Designing a minibinder against FliW

The target is the flagellar assembly factor FliW from Bacillales, with the sequence: MNIETKYQGTINIHTENILTFSQGIPAFEDEKQFILLPFDEGTPFFVLQSIKSVNVAFIMMNPFEVVPNYEVKLPDATIEQLEIEKQEDVATFVVLTVKDPFEETTANLQGPIIINANKKKGKQLLLSDTDYQTKHQIFKQAAVTAKEGK

The starting design is a 92-residue minibinder: GRMFMDEDVLKLLRKPFKKYQEKIGGDSESGQLVVGYKLYKRTMRLIRKVNEEAWGNLTEEEKEEKVEEIAEEMLEYMIEQSGLTREELYAN

Modelled complex:
């Protein structure tokens, strides 16, 4: 089927790749169907594009590219809702707010998007009891260190 | 040293990065994000190489020299990839 997208124009998609967000996404609860679109090979960036609404699209990335020890404890209710059977079912993303200047771009580490790629189900999880930031600057935290002890 | 001064490198490169992003990434938010990520990743790779080659701590003078060397290498890369001149990369 053909869909209109915010960032990639009109594209043809396979309907078996459509993700169901049964509760939508916070502030967009009526958006139940999305497609996950990569931007460019060799980057960690994706777009989560609404099927029905061209202007409902979220730029996302793999959070482990900027926080290697990023951890998400999935509540039992989320595991049941998304029909997660094993850890390999889970893909994790964080939504970006792209800034100008570019290096001020942030990621919402408190609100990961959790996708079961096999079942084609997704949800935005709202983390509690963590020190993760909603506006984590992804380009200002990657300081390179010289290790002591050499 | 535990930390290299990546902010000092990025400060020197902010203007040419923006001009390069506009040239290569175009007017779209997504195109500029992809180009910016690739510039950032390459810059961090150069910084890490300097840190791995620097046995022990650098002096403040040596750190400033390495910051300028990395910035110059990135500038040469941007010139080669974009066809822009130095003057164009620093233009308003």
């Amino acid at each position: 089927m053909n869909i209109e997208t915010k960032y990639q124009g009109t594209i043809n998609i396979h309907t078996e790749n459509i993700l169901t967000f049964s509760q939508g996404i916070p502030a967009f609860e009526d958006e139940k169907q999305f497609i996950l679109l990569p931007f460019d090979e060799g980057t960690p960036f994706f777009v989560l594009q609404s099927i029905k609404s061209v202007n409902v699209a979220f730029i996302m990335m793999n959070p482990f590219e900027v926080v290697p020890n990023y951890e998400v404890k999935l509540p039992d209710a989320t595991i049941e809702q998304l029909e997660i059977e094993k850890q390999e079912d889970v893909a994790t993303f964080v939504v970006l707010t792209v800034k100008d200047p570019f290096e001020e771009t942030t990621a919402n580490l408190q609100g990961p998007i959790i996708i079961n790629a096999n079942k084609k189900k997704g949800k935005q999880l709202l983390l509690s009891d963590t020190d993760y930031q909603t506006k984590h600057q992804i380009f200002k935290q990657a300081a390179v260190t010289a290790k002591e002890g050499k | 040293g535990r930390m290299f001064m990546d902010e000092d490198v990025l400060k020197l490169l902010r203007k040419p990065f923006k001009k390069y992003q506009e040239k290569i990434g175009g007017d779209s938010e997504s195109g500029q994000l992809v180009v910016g990520y690739k510039l950032y990743k390459r810059t961090m790779r150069l910084i890490r190489k300097v840190n791995e080659e620097a046995w022990g701590n650098l002096t403040e003078e040596e750190k400033e020299e390495k910051v300028e060397e990395i910035a110059e290498e990135m500038l040469e890369y941007m010139i080669e990839q974009s066809g822009l001149t130095r003057e164009e990369l620093y233009a308003n």

Every structure and outcome described here is predicted by computation, and none comes from measurement.

In which direction does R to E at position 2 push binding? Nowhere, in the prediction, so the starting design remains the current lead. The binder's R2 lies in a loop and only grazes the target's T145 and A146. With glutamate, the pose shifts and the residue has no lasting partner, which suggests that its charge matters little.

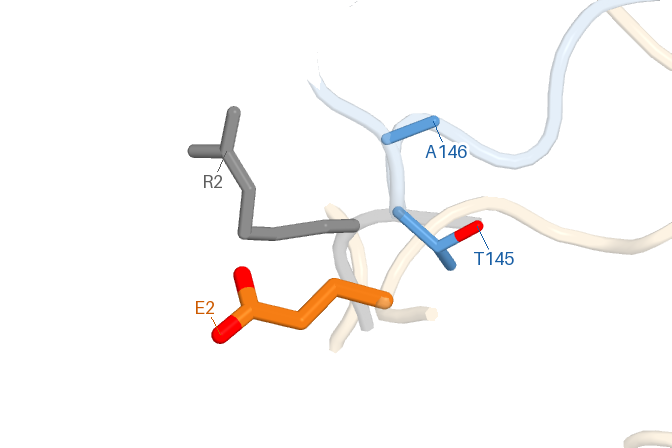
R to E at position 2 near the target's T145 and A146, with the old side chain gray, the new one orange and target residues blue, as in all close-ups. Each close-up shows one of several predicted models, with close polar atoms joined by dashes; the text goes by what most predictions agree on, which may be fewer bonds.

Suppose a colleague expects N to I at position 51 to weaken binding: do the predictions agree? They do, and the edit is dropped. N51, in the binder's second helix, brushes the target's V144. Isoleucine might seem a natural partner for valine, but the candidate cannot be placed reliably on the target.

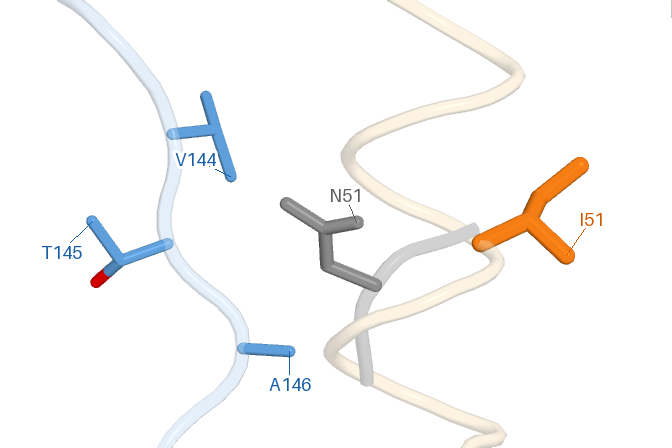
N to I at position 51, laid onto the earlier pose beside the target's V144, T145 and A146.

Is N to F at position 51 a help, a hindrance or neither? A predicted hindrance, so N51 stays. Again a light touch on the target's V144 gives way to an uncertain pose. Both hydrophobic replacements fare poorly, perhaps because this site suits a polar residue, though so faint a contact does not explain it.

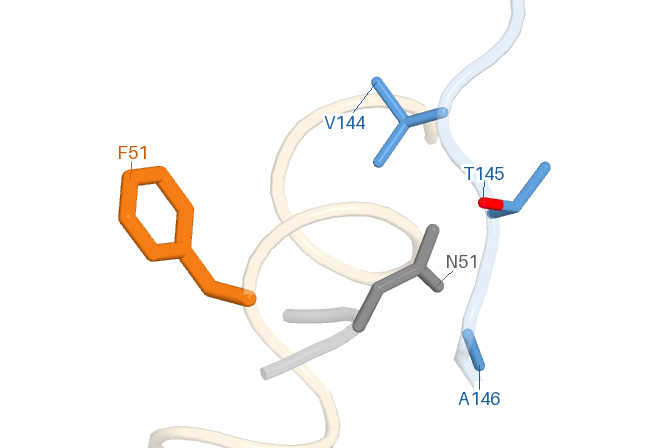
N to F at position 51, laid onto the earlier pose beside the target's V144, T145 and A146.

Could L to P at position 33 give the binder a tighter hold? No, the modelled hold is looser, and the current lead stands. From the second helix, L33 rests against the target's hydrophobic F45, V98 and F102. The candidate has no dependable pose, probably because proline both removes that packing and interrupts the helix's backbone hydrogen bonds.

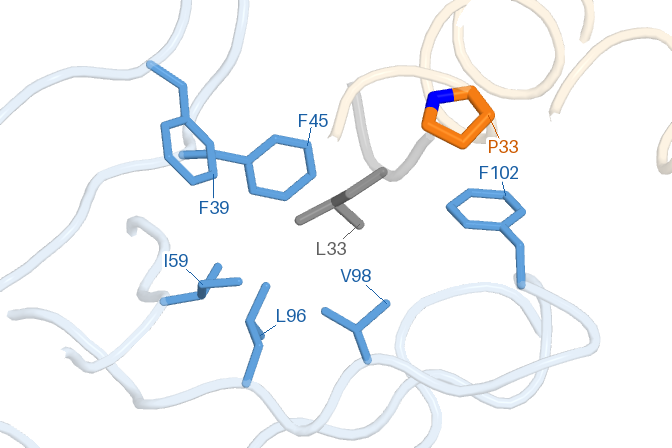
L to P at position 33, laid onto the earlier pose among the target's F39, F45, I59, L96, V98 and F102.

What is the verdict on combining L to M at position 33, N to Y at position 51 and E to L at position 52? Unfavorable: predicted binding is weaker, and none is kept. Of these second-helix residues, L33 is well packed, N51 skims the target and E52 has no stable contact. The candidate's placement is uncertain, and no single edit can be blamed.

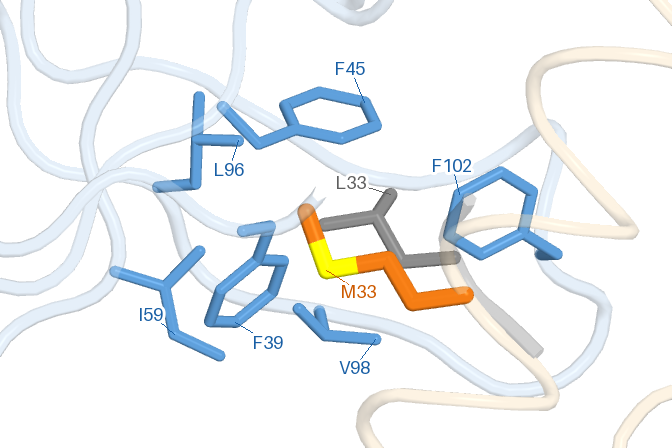
L to M at position 33 among the target's F39, F45, I59, L96, V98 and F102.

Which way does R to M at position 48 move binding? Downward, as computed, so R48 stays. This second-helix arginine has no regular partner on the target, yet methionine leaves the pose in doubt. The contacts offer no explanation.

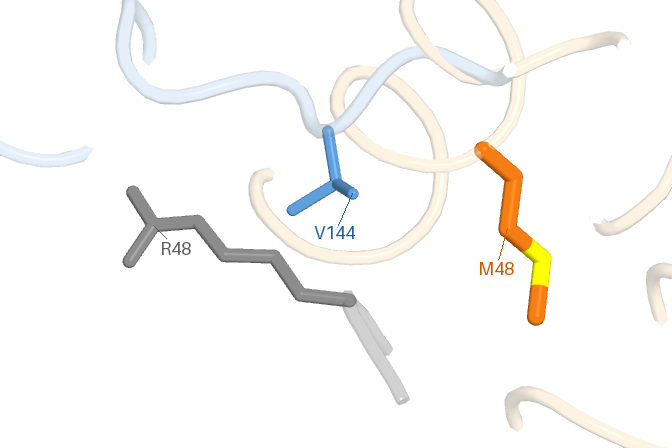
R to M at position 48, laid onto the earlier pose near the target's V144.

Is it true that G to P at position 36 makes a poorer binder? Yes, by prediction, and the edit is set aside. The binder's G36 just reaches the target's F102, whereas the proline candidate finds no convincing pose. As at position 33, proline probably distorts the second helix.

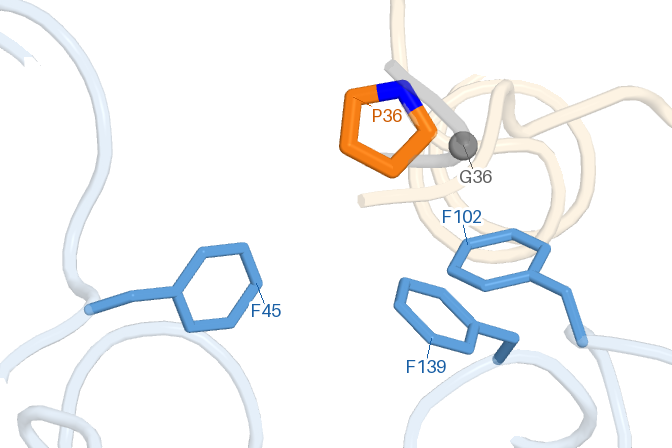
G to P at position 36, laid onto the earlier pose near the target's F45, F102 and F139.

Does R to F at position 2 help, hinder or do neither? Neither, in the model, and the current lead is unchanged. The pose shifts, and phenylalanine does not replace arginine's faint contact with the target's T145 and A146. This loop position seems indifferent to both a reversed charge and an aromatic ring.

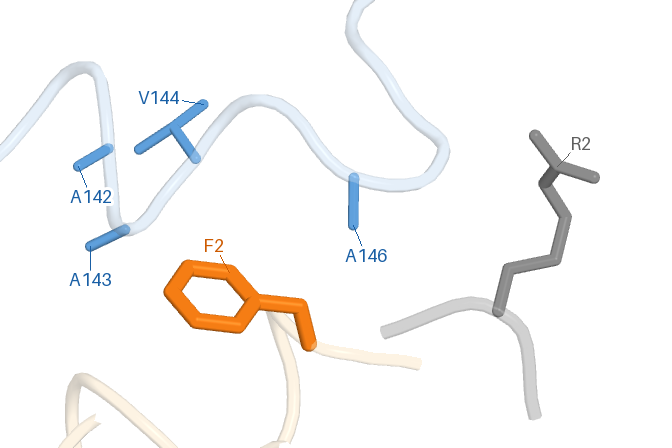
R to F at position 2, with the old binder laid onto the new pose near the target's A142, A143, V144 and A146.

Might R to W at position 48 tighten the hold? No, it is predicted to loosen it, and R48 again stays. Like methionine, tryptophan leaves the binder without a trustworthy placement. Since arginine makes no lasting target contact, it may serve the binder's own fold or polar surface.

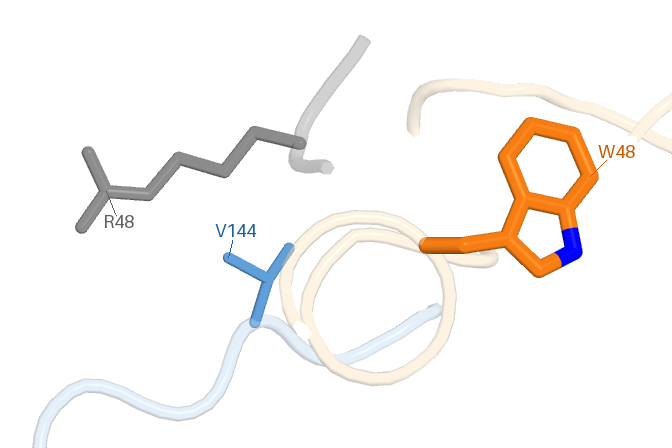
R to W at position 48, laid onto the earlier pose near the target's V144.

What is the verdict on S to L at position 30? Favorable: predicted binding is far stronger, and this candidate becomes the current lead. S30, in the second helix, lies against the target's Y7 and F39. Leucine keeps both and also reaches the target's I59. The pose shifts, adding packing between binder E29 and target Y7, and between binder L33 and target F139. A larger nonpolar side chain likely fills this hydrophobic patch better than a small polar one.

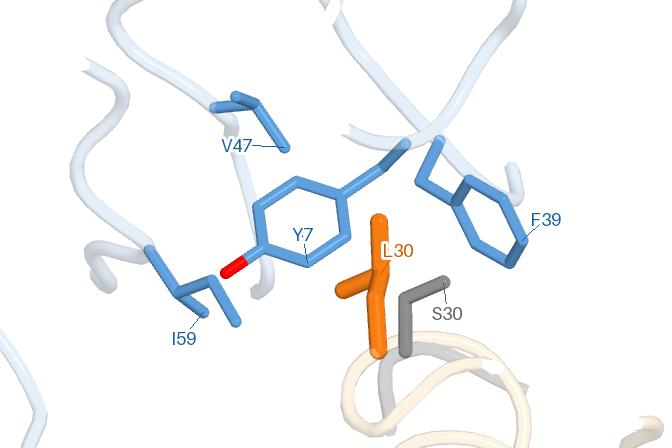
S to L at position 30 among the target's Y7, F39, V47 and I59.

In which direction does G to Y at position 31 push binding? Predicted binding stays put, so the edit is not kept. This second-helix position trades a glancing contact with the target's F39 for equally light ones with its Y7 and Q8. The pose shifts and binder L30 meets target V47, but the new ring apparently finds little to settle against.

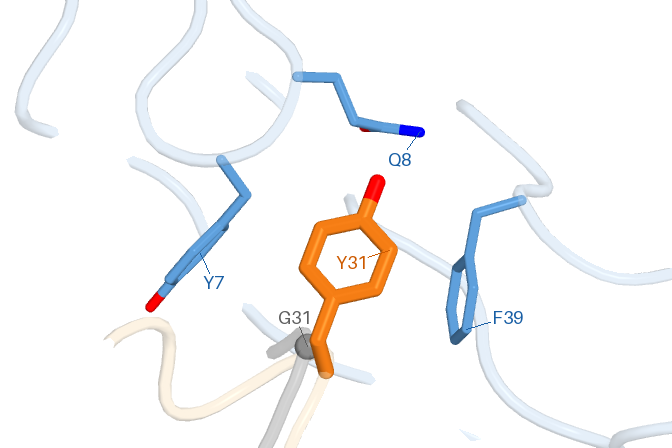
G to Y at position 31 near the target's Y7, Q8 and F39.

If a colleague says that L to V at position 33 weakens binding, should you agree? On the predictions, yes, and L33 is retained. Valine touches the same target residues, F45, V98 and F139. However, binder E29 loses its packing with target Y7 and I59, and binder V34 with target D40, although binder L30 gains target V47. Shorter and branched close to the backbone, valine may seat the helix less well.

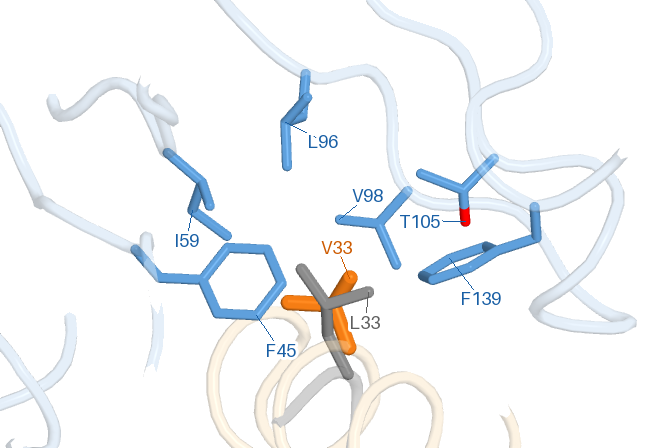
L to V at position 33 among the target's F45, I59, L96, V98, T105 and F139.

Taken together, are D to F at position 6, G to Y at position 36 and W to E at position 55 a help, a hindrance or neither? A predicted help, and all three enter the current lead. Where G36 hardly met the target's F102, Y36 lies against its F102, E103 and F139. Position 6, in the first helix, swaps a faint touch on target Q141 for one on F139, while loop position 55 has no stable target contact before or after.

Elsewhere, binder M5 and L10 gain packing with target A142 and E103 respectively, and binder E7 forms a salt bridge with target K140. Binder L33 loses target V98, and binder Y40 loses both target F102 and a hydrogen bond to the F139 backbone. Aromatic packing by Y36 is a plausible source of the gain, but no candidate isolates it.

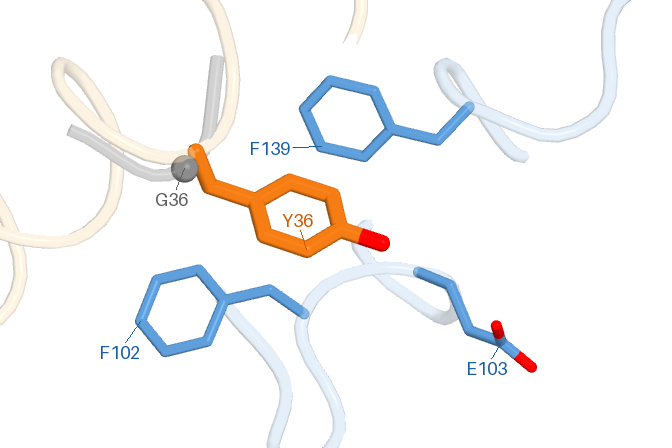
G to Y at position 36 beside the target's F102, E103 and F139.

Could E to Y at position 52 give a tighter hold? No, the computed hold stays similar, and E52 remains. Neither side chain engages the target consistently from this part of the second helix. Binder E29 loses its hydrogen bond to target Y7, at no evident cost.

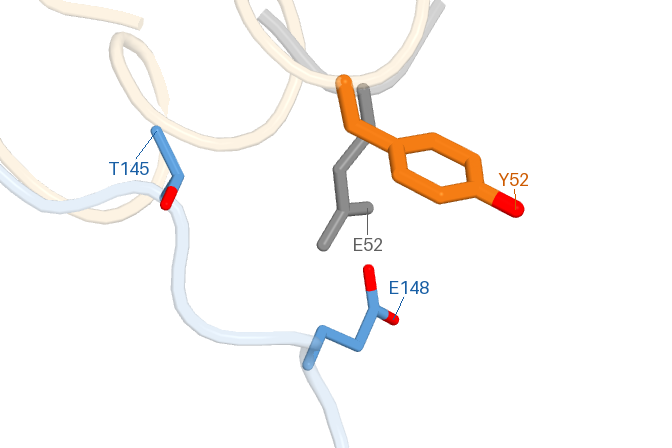
E to Y at position 52 with the target's T145 and E148.

What is the verdict on L to Y at position 10, R to Y at position 14 and K to Y at position 41 together? Unfavorable: predicted binding is far weaker, and the current lead stands. In the first helix, L10's packing against the target's E103 dwindles to a graze, and R14's salt bridge to it disappears. In the second, position 41 loses its slight contact with target E65. Binder Y37's hydrogen bond to E65 also goes, as do the recently gained contacts of binder M5 and E7. Removing positive charges near acidic target residues may contribute, as may the bulky rings, but the effects cannot be separated.

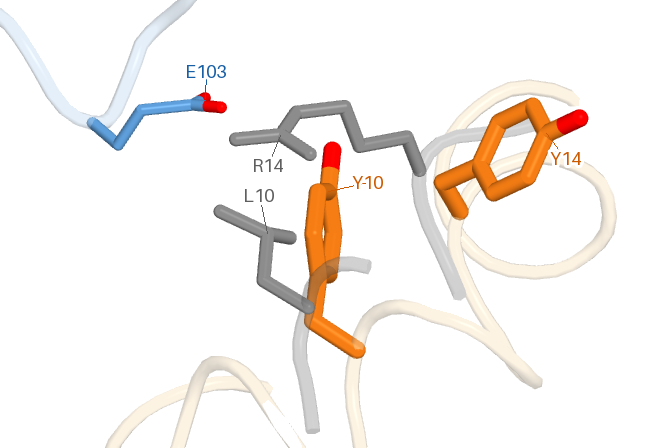
L to Y at position 10 and R to Y at position 14 near the target's E103.

Which way does R to K at position 14 move binding? Neither way, as modelled, so R14 stays. The salt bridge to the target's E103 fades to a light touch. That bridge thus seems dispensable, at least while the positive charge remains.

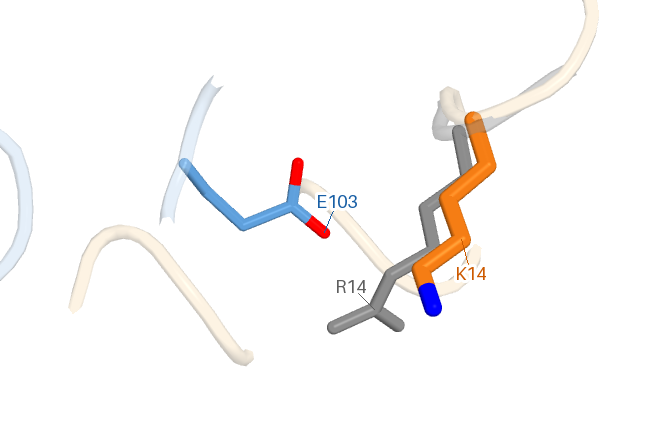
R to K at position 14 near the target's E103.

Suppose a colleague expects Q to P at position 21 to weaken binding: do the predictions agree? No, predicted binding is stronger, and this candidate becomes the current lead. Q21, in the first helix, rests on the target's F102, which proline only skims. Binder M5 also loses target A142, and binder E7 its bridge to target K140. These losses do not explain the gain; proline may favor a useful local backbone shape.

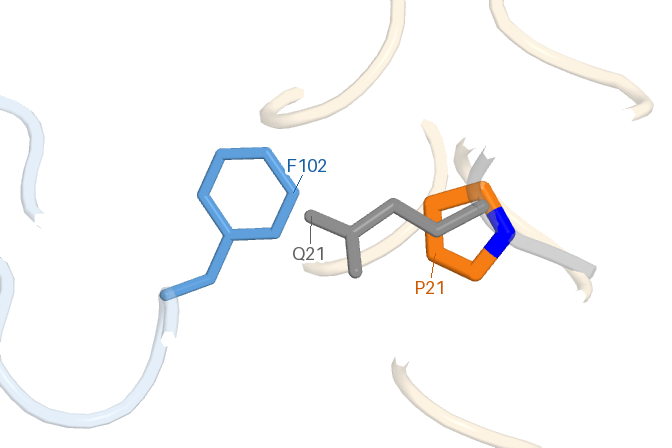
Q to P at position 21 near the target's F102.

That candidate is the best overall, carrying F6, P21, L30, Y36 and E55. It has a confidently modelled interface and is predicted to bind far better than the start. Its sequence is: GRMFMFEDVLKLLRKPFKKYPEKIGGDSELGQLVVYYKLYKRTMRLIRKVNEEAEGNLTEEEKEEKVEEIAEEMLEYMIEQSGLTREELYAN

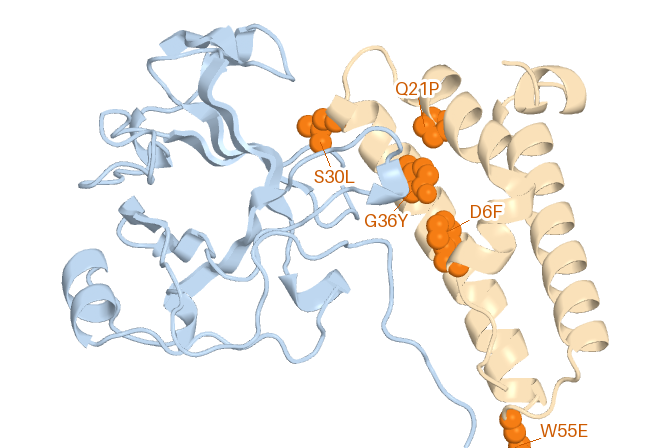
The whole final complex, with the target pale blue, the binder pale orange and side chains that differ from the start as orange spheres.

What, then, does FliW want from a binder? The predictions favor a second helix that lays nonpolar and aromatic side chains on the target's hydrophobic surface. The clearest cases are leucine at position 30, against the target's Y7, F39 and I59, and leucine at position 33, against its F45, F102 and F139. The binder's V34, Y36, Y37 and Y40 extend that face, though their individual worth is untested. Around it, the modelled complex pairs binder R14, K18, K38 and K41 with target E103, D100, D40 and E65 respectively, and lysine serves about as well at position 14. Binder E29 and Y37 add hydrogen bonds to target Y7 and E65.

The predictions disfavor proline at binder positions 33 and 36, although they favor it at 21. They also argue against valine at 33, hydrophobic replacements for R48 or N51, and tyrosines placed together at 10, 14 and 41.